The target was diphthamide biosynthesis protein 4 from Schizosaccharomyces pombe: MNHYSVLNLKDGKTYTDDEIKEAYRKALLLFHPDKCKEKPSVVYTIDQVKEAYQVLSSEKDRQQYQIKQEEESSHYYSIVDLSEFEELDNGSYYYPCRCGDLGGYVVTEDDLENNRSVVPCMGCSLTIQVDYEIAESDS

The starting binder was a 121-residue nanobody (VHH): QVQLVESGGALVQPGGSLRLSCAASGFTGRTLTDRWYRQAPGKEREWVAGILVPNGETKYEDSVKGRFTISRDDARNTVYLQMNSLKPEDTAVYYCAKLAPDYYGRWPNYWGQGTQVTVSS

Predicted complex (target, then binder):
């Protein structure tokens, strides 16, 4: 669970305190019981939104959060665009791992439909983030 | 009942040879890769060799190149690891792994139980 995602913000960008506060206000409205007529596909509680703001509300706190995320994420990973994968004839994709496993990373059509982007190598502990454009749909 | 069963592990002298087998049963779809891994006591599991099934491409970890050969027998649904010029540092439990689709079209990575190889005087 990434606190930037709870506030509907992209991870890896730099934000001012005011930008975080505005994102917090928008997220409260989005997940407020009185305003939630259409349920989004990913739902966060008001308590989760409040926690995300508490963690991200100042530049110092954002820096501490980033350090903690890097410590918790102690394995190597990289970002790989889906176009670098080899396509199978059934709509799945594979990408070799630097450990030598030729099909270490597999992204299925179901993974893409469920917006899965973090994929571990099946033969070792290395994890990558798969970068791809999500086709606009109701799933 | 999907299964992978390794066999052929033994105690062998340095310089000797050994052939490991990995018999597969219960698979309904085509395999993408077959691989061998090994794990020595107190060490992390490491990749040893792999074969990309559609085109037959093979790759090996540097310390086993020229000594180990991965191969397949499609008729018996069996993967082999021929190990020559064995060294004490090859001592480990060897595991086979298969990447293949399940009934739902997902691509789980299947593992065997392991077979012990010991290279010692």
């Amino acid at each position: 669970m990434n606190h930037y995602s709870v506030l509907n913000l992209k991870d890896g960008k730099t934000y001012t305190d005011d930008e975080i506060k505005e994102a917090y206000r928008k997220a409260l409205l989005l997940f407020h019981p009185d305003k939630c007529k259409e349920k989004p596909s990913v739902v966060y509680t008001i308590d989760q939104v409040k926690e995300a703001y508490q963690v991200l509300s100042s530049e110092k706190d954002r820096q501490q959060y980033q350090i903690k995320q890097e410590e918790e994420s102690s394995h190597y990973y990289s970002i790989v665009d889906l176009s670098e994968f080899e396509e199978l004839d059934n709509g799945s994709y594979y990408y070799p791992c630097r450990c030598g496993d030729l099909g270490g990373y597999v992204v299925t059509e179901d993974d893409l439909e469920n917006n899965r982007s973090v994929v571990p190598c099946m033969g070792c502990s290395l994890t990558i983030q798969v970068d791809y454009e999500i086709a606009e749909s109701d799933s | 009942q999907v299964q992978l069963v390794e066999s052929g592990g033994a105690l062998v002298q340095p310089g000797g040879s050994l052939r490991l087998s990995c018999a597969a049963s219960g698979f309904t779809g085509r395999t993408l890769t077959d691989r061998w891994y090994r794990q020595a006591p107190g060490k992390e599991r490491e990749w040893v060799a792999g074969i990309l099934v559609p085109n037959g491409e093979t790759k090996y970890e540097d310390s086993v190149k020229g000594r180990f050969t991965i191969s397949r027998d499609d008729a018996r649904n069996t993967v082999y690891l021929q190990m020559n010029s064995l060294k004490p540092e090859d001592t480990a439990v060897y595991y086979c792994a298969k990447l293949a689709p399940d009934y739902y079209g997902r691509w789980p990575n299947y593992w065997g139980q392991g077979t012990q190889v010991t290279v010692s005087s």

The site on the target comprised strand residues E86, L88, S92, Y94 and V106, and loop residues D89, N90, G100 to G104, T108, M122 and G123. Numbering runs sequentially along each chain and follows no antibody scheme. All structures and outcomes here were computed rather than measured, and real binding may differ.

The first mutant combined T33Y in CDR1 with L99F in CDR3. The starting binder could not be placed reliably on the target, so neither old residue had known contacts. The pair was predicted to be probably affinity-reducing. The mutant had no reliable placement either, and the start remained the current lead.

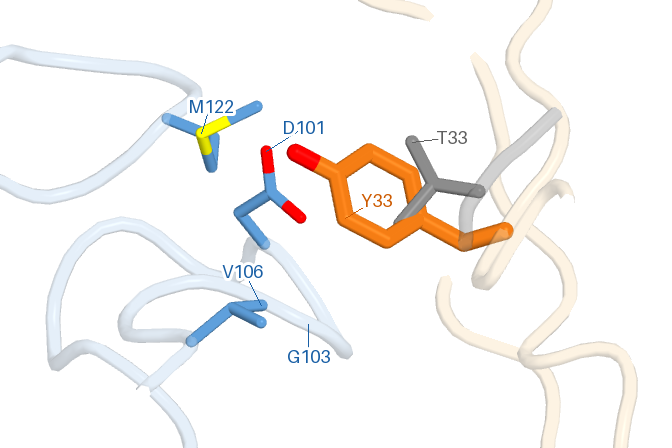
T33Y, with the old side chain overlaid in gray, the new one in orange, and target D101, G103, V106 and M122 in blue. Dashes in these pictures mark polar contacts in a single prediction; a bond that most other predictions lack is treated as absent in the text.

T33Y was next combined with L52I and E57D in CDR2 and N109F in CDR3, again with no earlier contacts to consult. The predicted verdict was a probably impaired binder, and the set was dropped. Its position on the target stayed uncertain, leaving no structural explanation.

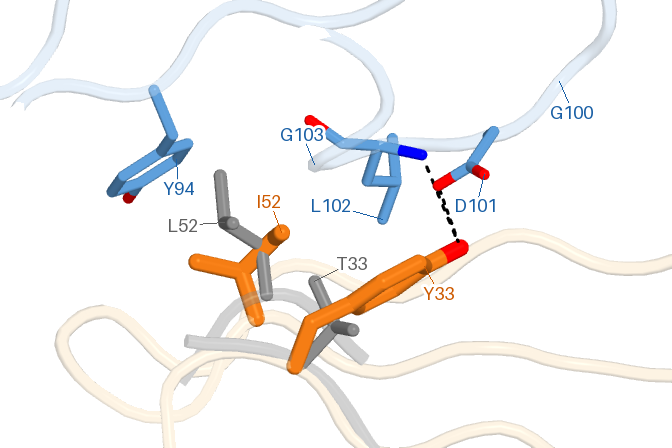
T33Y and L52I, with target Y94, G100, D101, L102 and G103.

T33Y was then made alone in the unplaced starting binder. In the model it looked like an improvement, and it became the current lead. The binder now had a defined pose, with Y33 hydrogen-bonded to target D101 and the backbone of G103, and lying against target D101, G103 and M122. A glycine leaves its backbone exposed, which plausibly suited a flat ring tipped with a hydroxyl. The accompanying substitutions had apparently masked this benefit earlier.

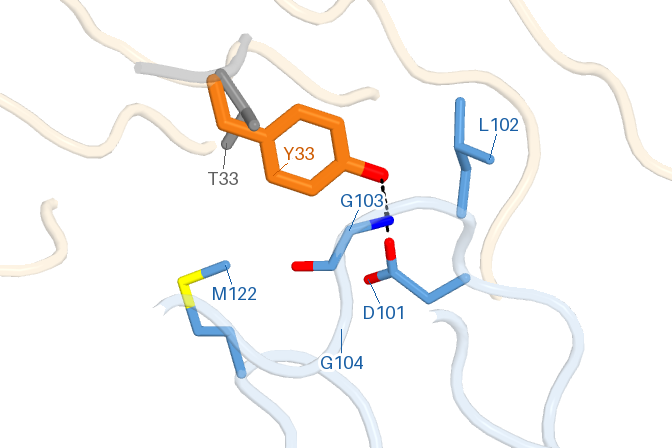
T33Y, with target D101 to G104 and M122.

R30Y replaced a CDR1 arginine that had no lasting contact with the target. It was computed to be an affinity-reducing change and was not kept. The defined pose disappeared, for reasons the contacts did not reveal.

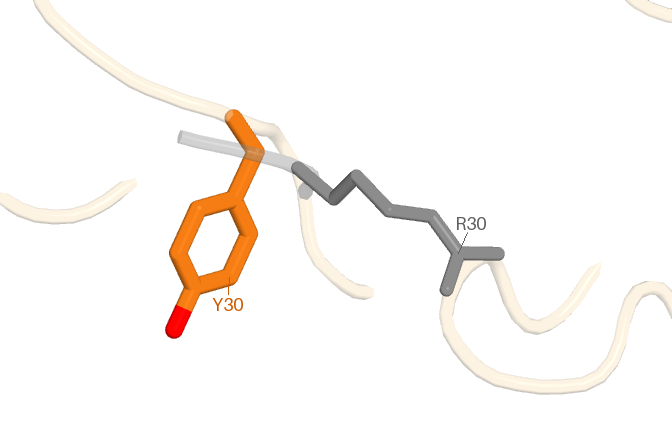
R30Y, with no target residue near enough to draw.

Y33V exchanged the tyrosine that met target D101, G103 and M122 for a short, branched side chain. The prediction was an impaired binder, so Y33 stayed. The mutant could not be placed reliably, presumably because valine had neither the ring's reach nor its hydroxyl.

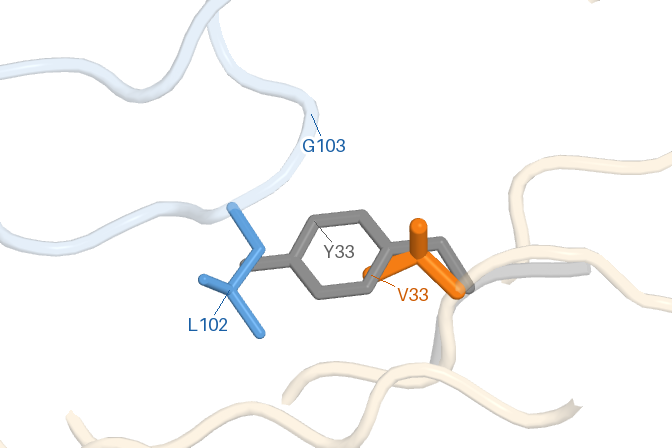
Y33V, with target L102 and G103.

R30Y was then combined with L99F, P101L and Y103D in CDR3. Of the old residues, only L99 had steady contacts, against target V106 and M122. This mutant looked like a predicted improvement and became the current lead. F99 covered target V106, M122 and now T108, Y30 rested on target N90, and binder L32 gained contact with target V106. Binder L101 and D103 stayed clear. The larger ring at 99 may have covered the hydrophobic patch better, but no single substitution could be credited, and both R30Y and L99F had fared poorly in other backgrounds.

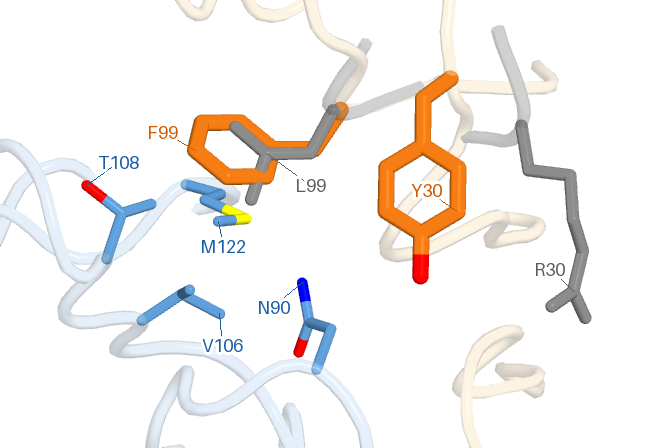
L99F and R30Y, with target N90, V106, T108 and M122.

W107Y changed a CDR3 tryptophan that lay against target T108. In the modelled complex it was probably affinity-reducing and was not adopted. Y107 touched target T108 and D110. Binder K59 left target Y94 for a salt bridge with target E86, binder E57 lost its hydrogen bond to that tyrosine, and binder L32 and Y33 engaged it instead. These mixed trades gave no clear cause.

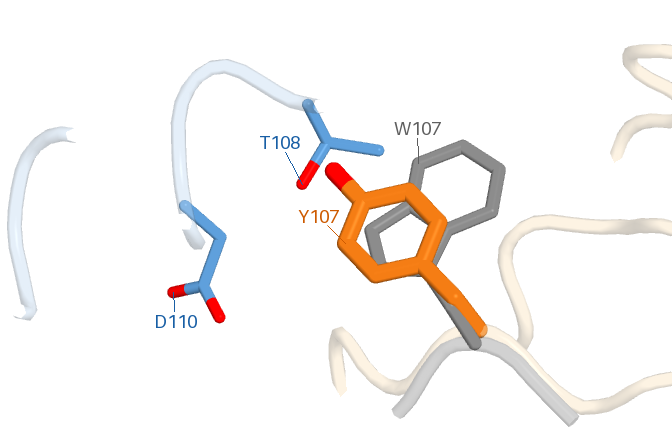
W107Y, with target T108 and D110.

W107Y was also paired with P108T, changing both the ring on target T108 and the neighboring proline, which had no steady partner. The computed verdict was a slightly improved binder, which became the current lead. Y107 still met target T108, though F99 no longer did, and the binder's new T108 made no lasting contact. Since W107Y alone had not helped, replacing the proline may have let the loop accommodate the tyrosine.

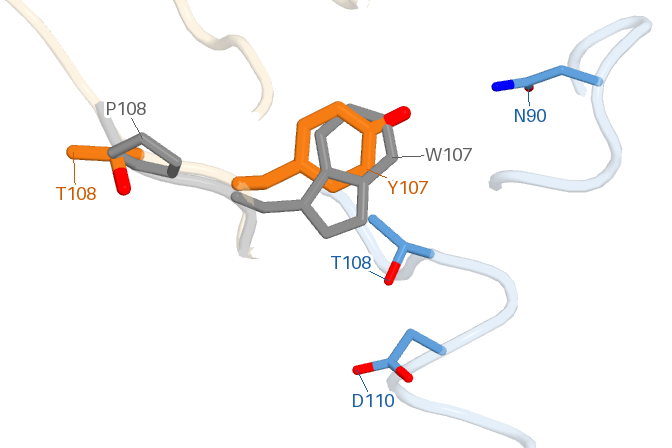
W107Y and P108T, with target N90, T108 and D110.

R106K swapped one positive side chain for another at a CDR3 position without stable target contact. It looked like a slight improvement in the prediction and was carried into the current lead. K106 found no steady partner either, so the contacts did not explain the gain.

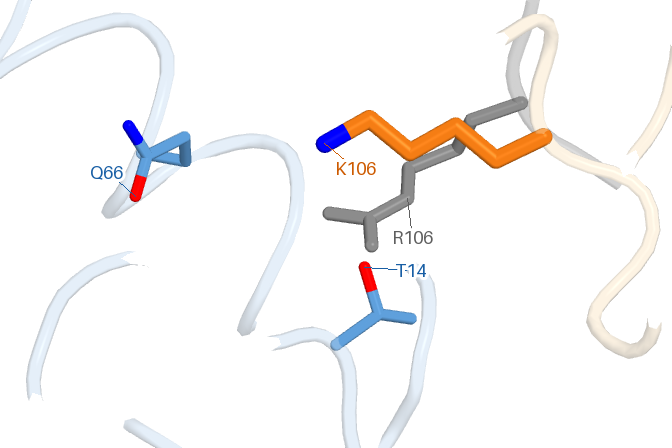
R106K, with target T14 and Q66.

D102H replaced a CDR3 aspartate that did not engage the target. It was predicted to be affinity-neutral and was not kept. H102 also stayed free, and the loss of contact between binder framework W111 and target G123 had no evident cost.

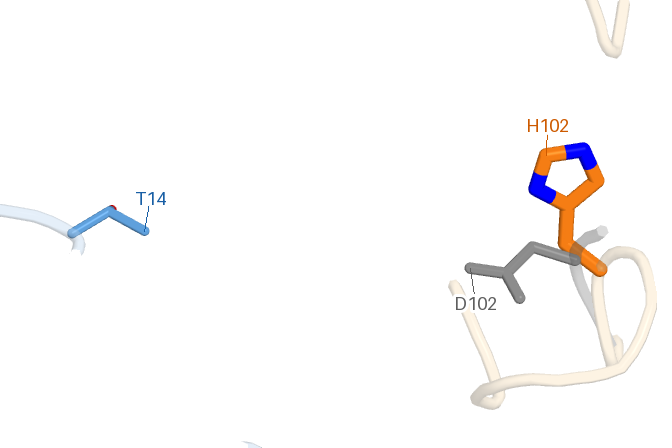
D102H, with target T14.

R35F in CDR1 was paired with F99V. In the current lead, R35 lay against target M122, and F99 against target V106, M122 and, once again, T108. The predicted verdict was a severely impaired binder, which was discarded. No reliable pose remained. Disturbing both residues around target M122 was a plausible cause, though their effects could not be separated.

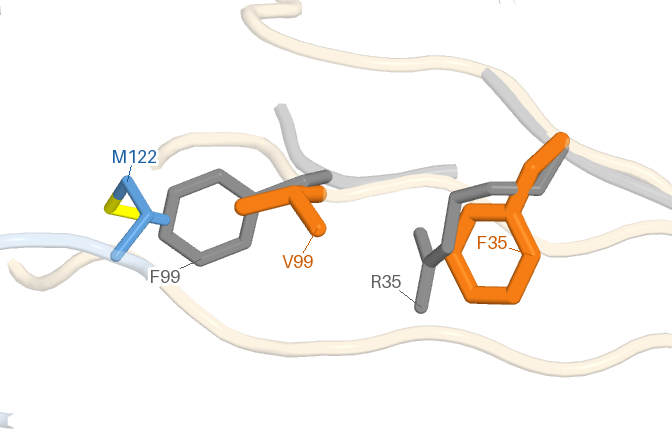
F99V and R35F, with target M122.

Y30E, Y33T, D102N and Y107W came together. Y30 had grazed target N90, Y33 had held target D101, G103 and M122, binder D102 had been free, and Y107 had touched target T108. In the model this looked like a large step backward, and it was dropped. E30 hydrogen-bonded to target N90 and W107 kept the contact with target T108, but T33 only brushed target V106 and M122. Binder framework residues Y37 and W47 lost hydrogen bonds to target G123 and D101, respectively. A looser hold around target D101 probably contributed.

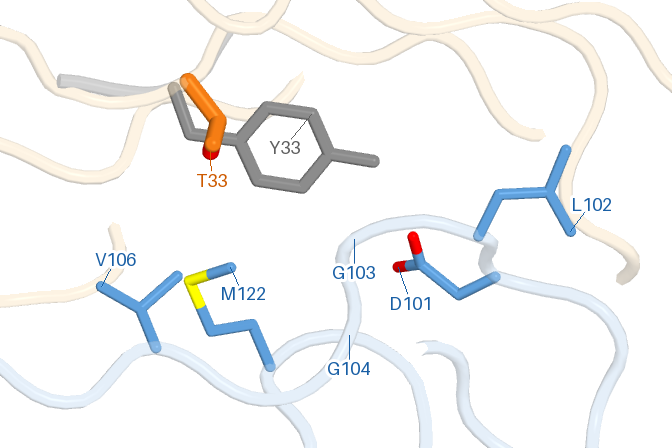
Y33T, with target D101 to G104, V106 and M122.

F99Y added a hydroxyl to the ring on target V106, T108 and M122. The change was computed to be affinity-neutral, and F99 stayed. Y99 retained target V106 and M122 but not T108, while Y33 slipped off target M122. The shared aromatic ring seemed to do the useful work.

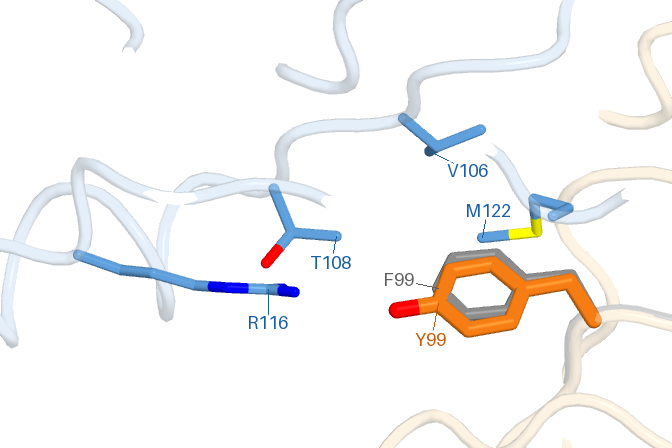
F99Y, with target V106, T108, R116 and M122.

Y33T, F99L, Y107W and T108V altered the binder's rings at target D101, V106 and T108, along with a noncontacting CDR3 threonine. The model's verdict was an impaired binder, and the current lead stood. The pose shifted, with T33 only skimming target D101 and G103, L99 keeping just target M122, and V108 grazing that methionine. W107 moved onto target L88, S92 and V106 and hydrogen-bonded to the serine, which apparently did not offset the thinner contacts elsewhere.

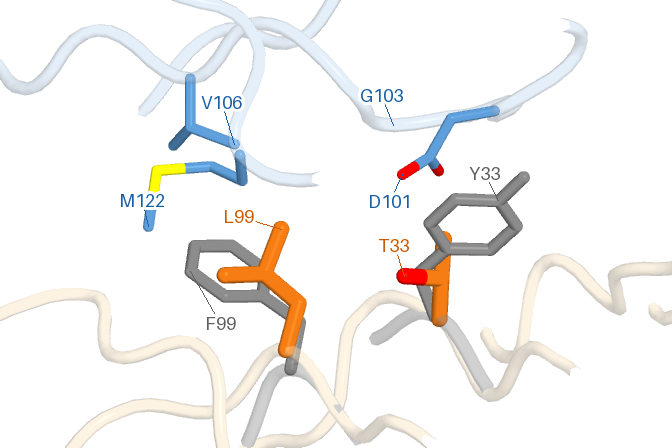
Y33T and F99L, with target D101, G103, V106 and M122.

Y33T, F99R, K106R and Y107W changed the same contacting rings, plus the free lysine in CDR3. The predicted result looked like a wash, and the mutant was not adopted. In a shifted pose, T33 again skimmed the target, but R99 formed a salt bridge with target D101, hydrogen-bonded to the target's G103 backbone and lay against its M122. W107 met target L88, S92, V106 and M122, and Y30 hydrogen-bonded to target D89. Arginine seemed to take over the role of Y33, which could explain why losing the tyrosine was tolerated here.

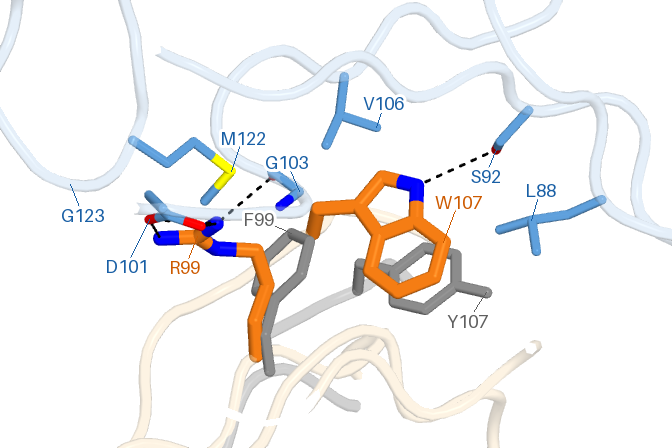
F99R and Y107W, with target L88, S92, D101, G103, V106 and M122.

Y104S removed a CDR3 ring that had no persistent target contact. It was an affinity-neutral change in the prediction and was not kept. S104 was likewise unengaged, suggesting that the ring added little, although binder W111 lost touch with target G123.

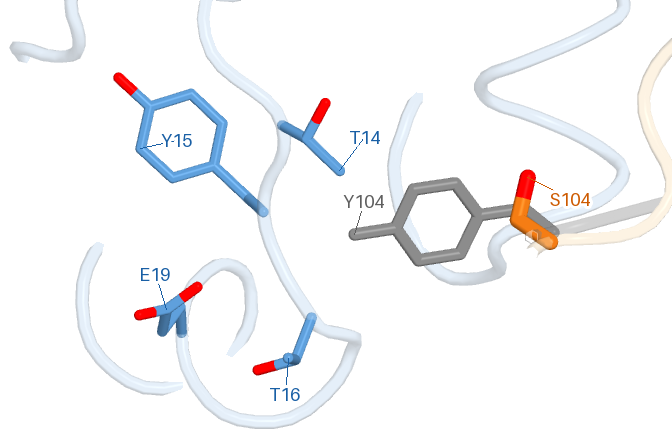
Y104S, with target T14, Y15, T16 and E19.

N55H changed a CDR2 asparagine resting on target L88. The computed verdict was an equivalent binder, so N55 stayed. H55 kept that contact and hydrogen-bonded to target D89 and the backbone of E87. Meanwhile binder Y37 lost its hydrogen bond to target G123 and binder W111 lost its packing there, so gains and losses may have canceled.

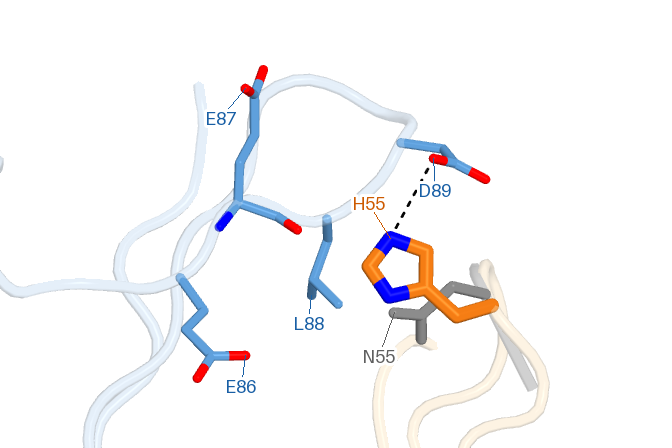
N55H, with target E86, E87, L88 and D89.

Y104N put an amide in place of the noncontacting CDR3 tyrosine. In the model it looked like a wash and was left out. N104 made no steady contact. Binder K59 gained a hydrogen bond to target Y94 while contacts at target M122 and G123 thinned. As with serine, the position appeared tolerant.

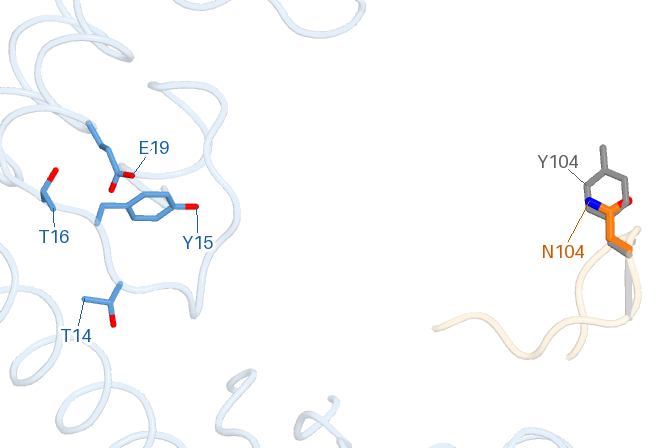
Y104N, with target T14, Y15, T16 and E19.

R35Y and Y107N replaced residues lying against target M122 and T108, respectively. The pair was predicted to be strongly affinity-reducing and was rejected. The binder could no longer be placed reliably. Taken with R35F, this hinted that a rigid ring fitted poorly where arginine could bend, but neither substitution was tested alone.

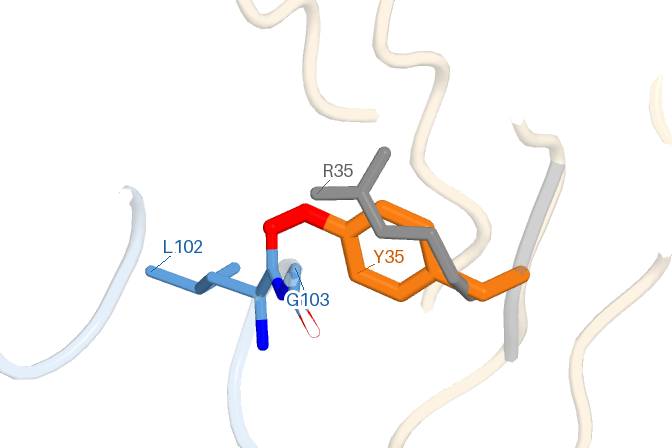
R35Y, with target L102 and G103.

The best design overall carried R30Y, T33Y, L99F, P101L, Y103D, R106K, W107Y and P108T: QVQLVESGGALVQPGGSLRLSCAASGFTGYTLYDRWYRQAPGKEREWVAGILVPNGETKYEDSVKGRFTISRDDARNTVYLQMNSLKPEDTAVYYCAKFALDDYGKYTNYWGQGTQVTVSS

It was predicted to bind far better than the start, with moderate confidence in the modelled interface.

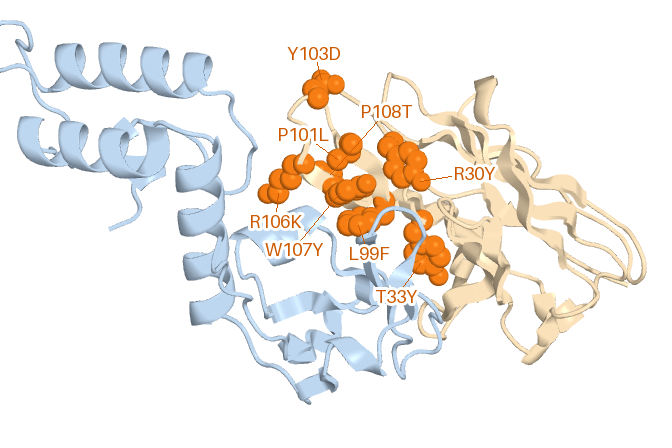
The final complex, with the target in pale blue, the binder in pale orange and side chains that differ from the start as orange spheres.

The predictions favored a binder that offered hydrogen bonds to target D101 and the G103 backbone while covering target V106 and M122. Tyrosine at binder position 33 was the clearest way to supply those bonds, with arginine at 99 a possible alternative in a shifted pose. Alongside Y33, phenylalanine or tyrosine at 99 suited the hydrophobic patch, supported by binder L32, R35 and N109. The framework also took part, with binder Y37, R45 and W47 hydrogen-bonding to target D101 or the G123 backbone, while CDR2 residues L52, P54, N55 and K59 covered target L88 and Y94.

In CDR3, tyrosine at 107 was slightly favored only together with threonine at 108, lysine at 106 had a small edge, and the single changes at 102 and 104 made little difference. The predictions disfavored a small residue at 33 unless another side chain took over its bonds, and they disfavored both mutants with an aromatic ring at 35. Extra hydrogen bonds near target D89 brought no predicted gain when contacts at target G123 were lost in exchange.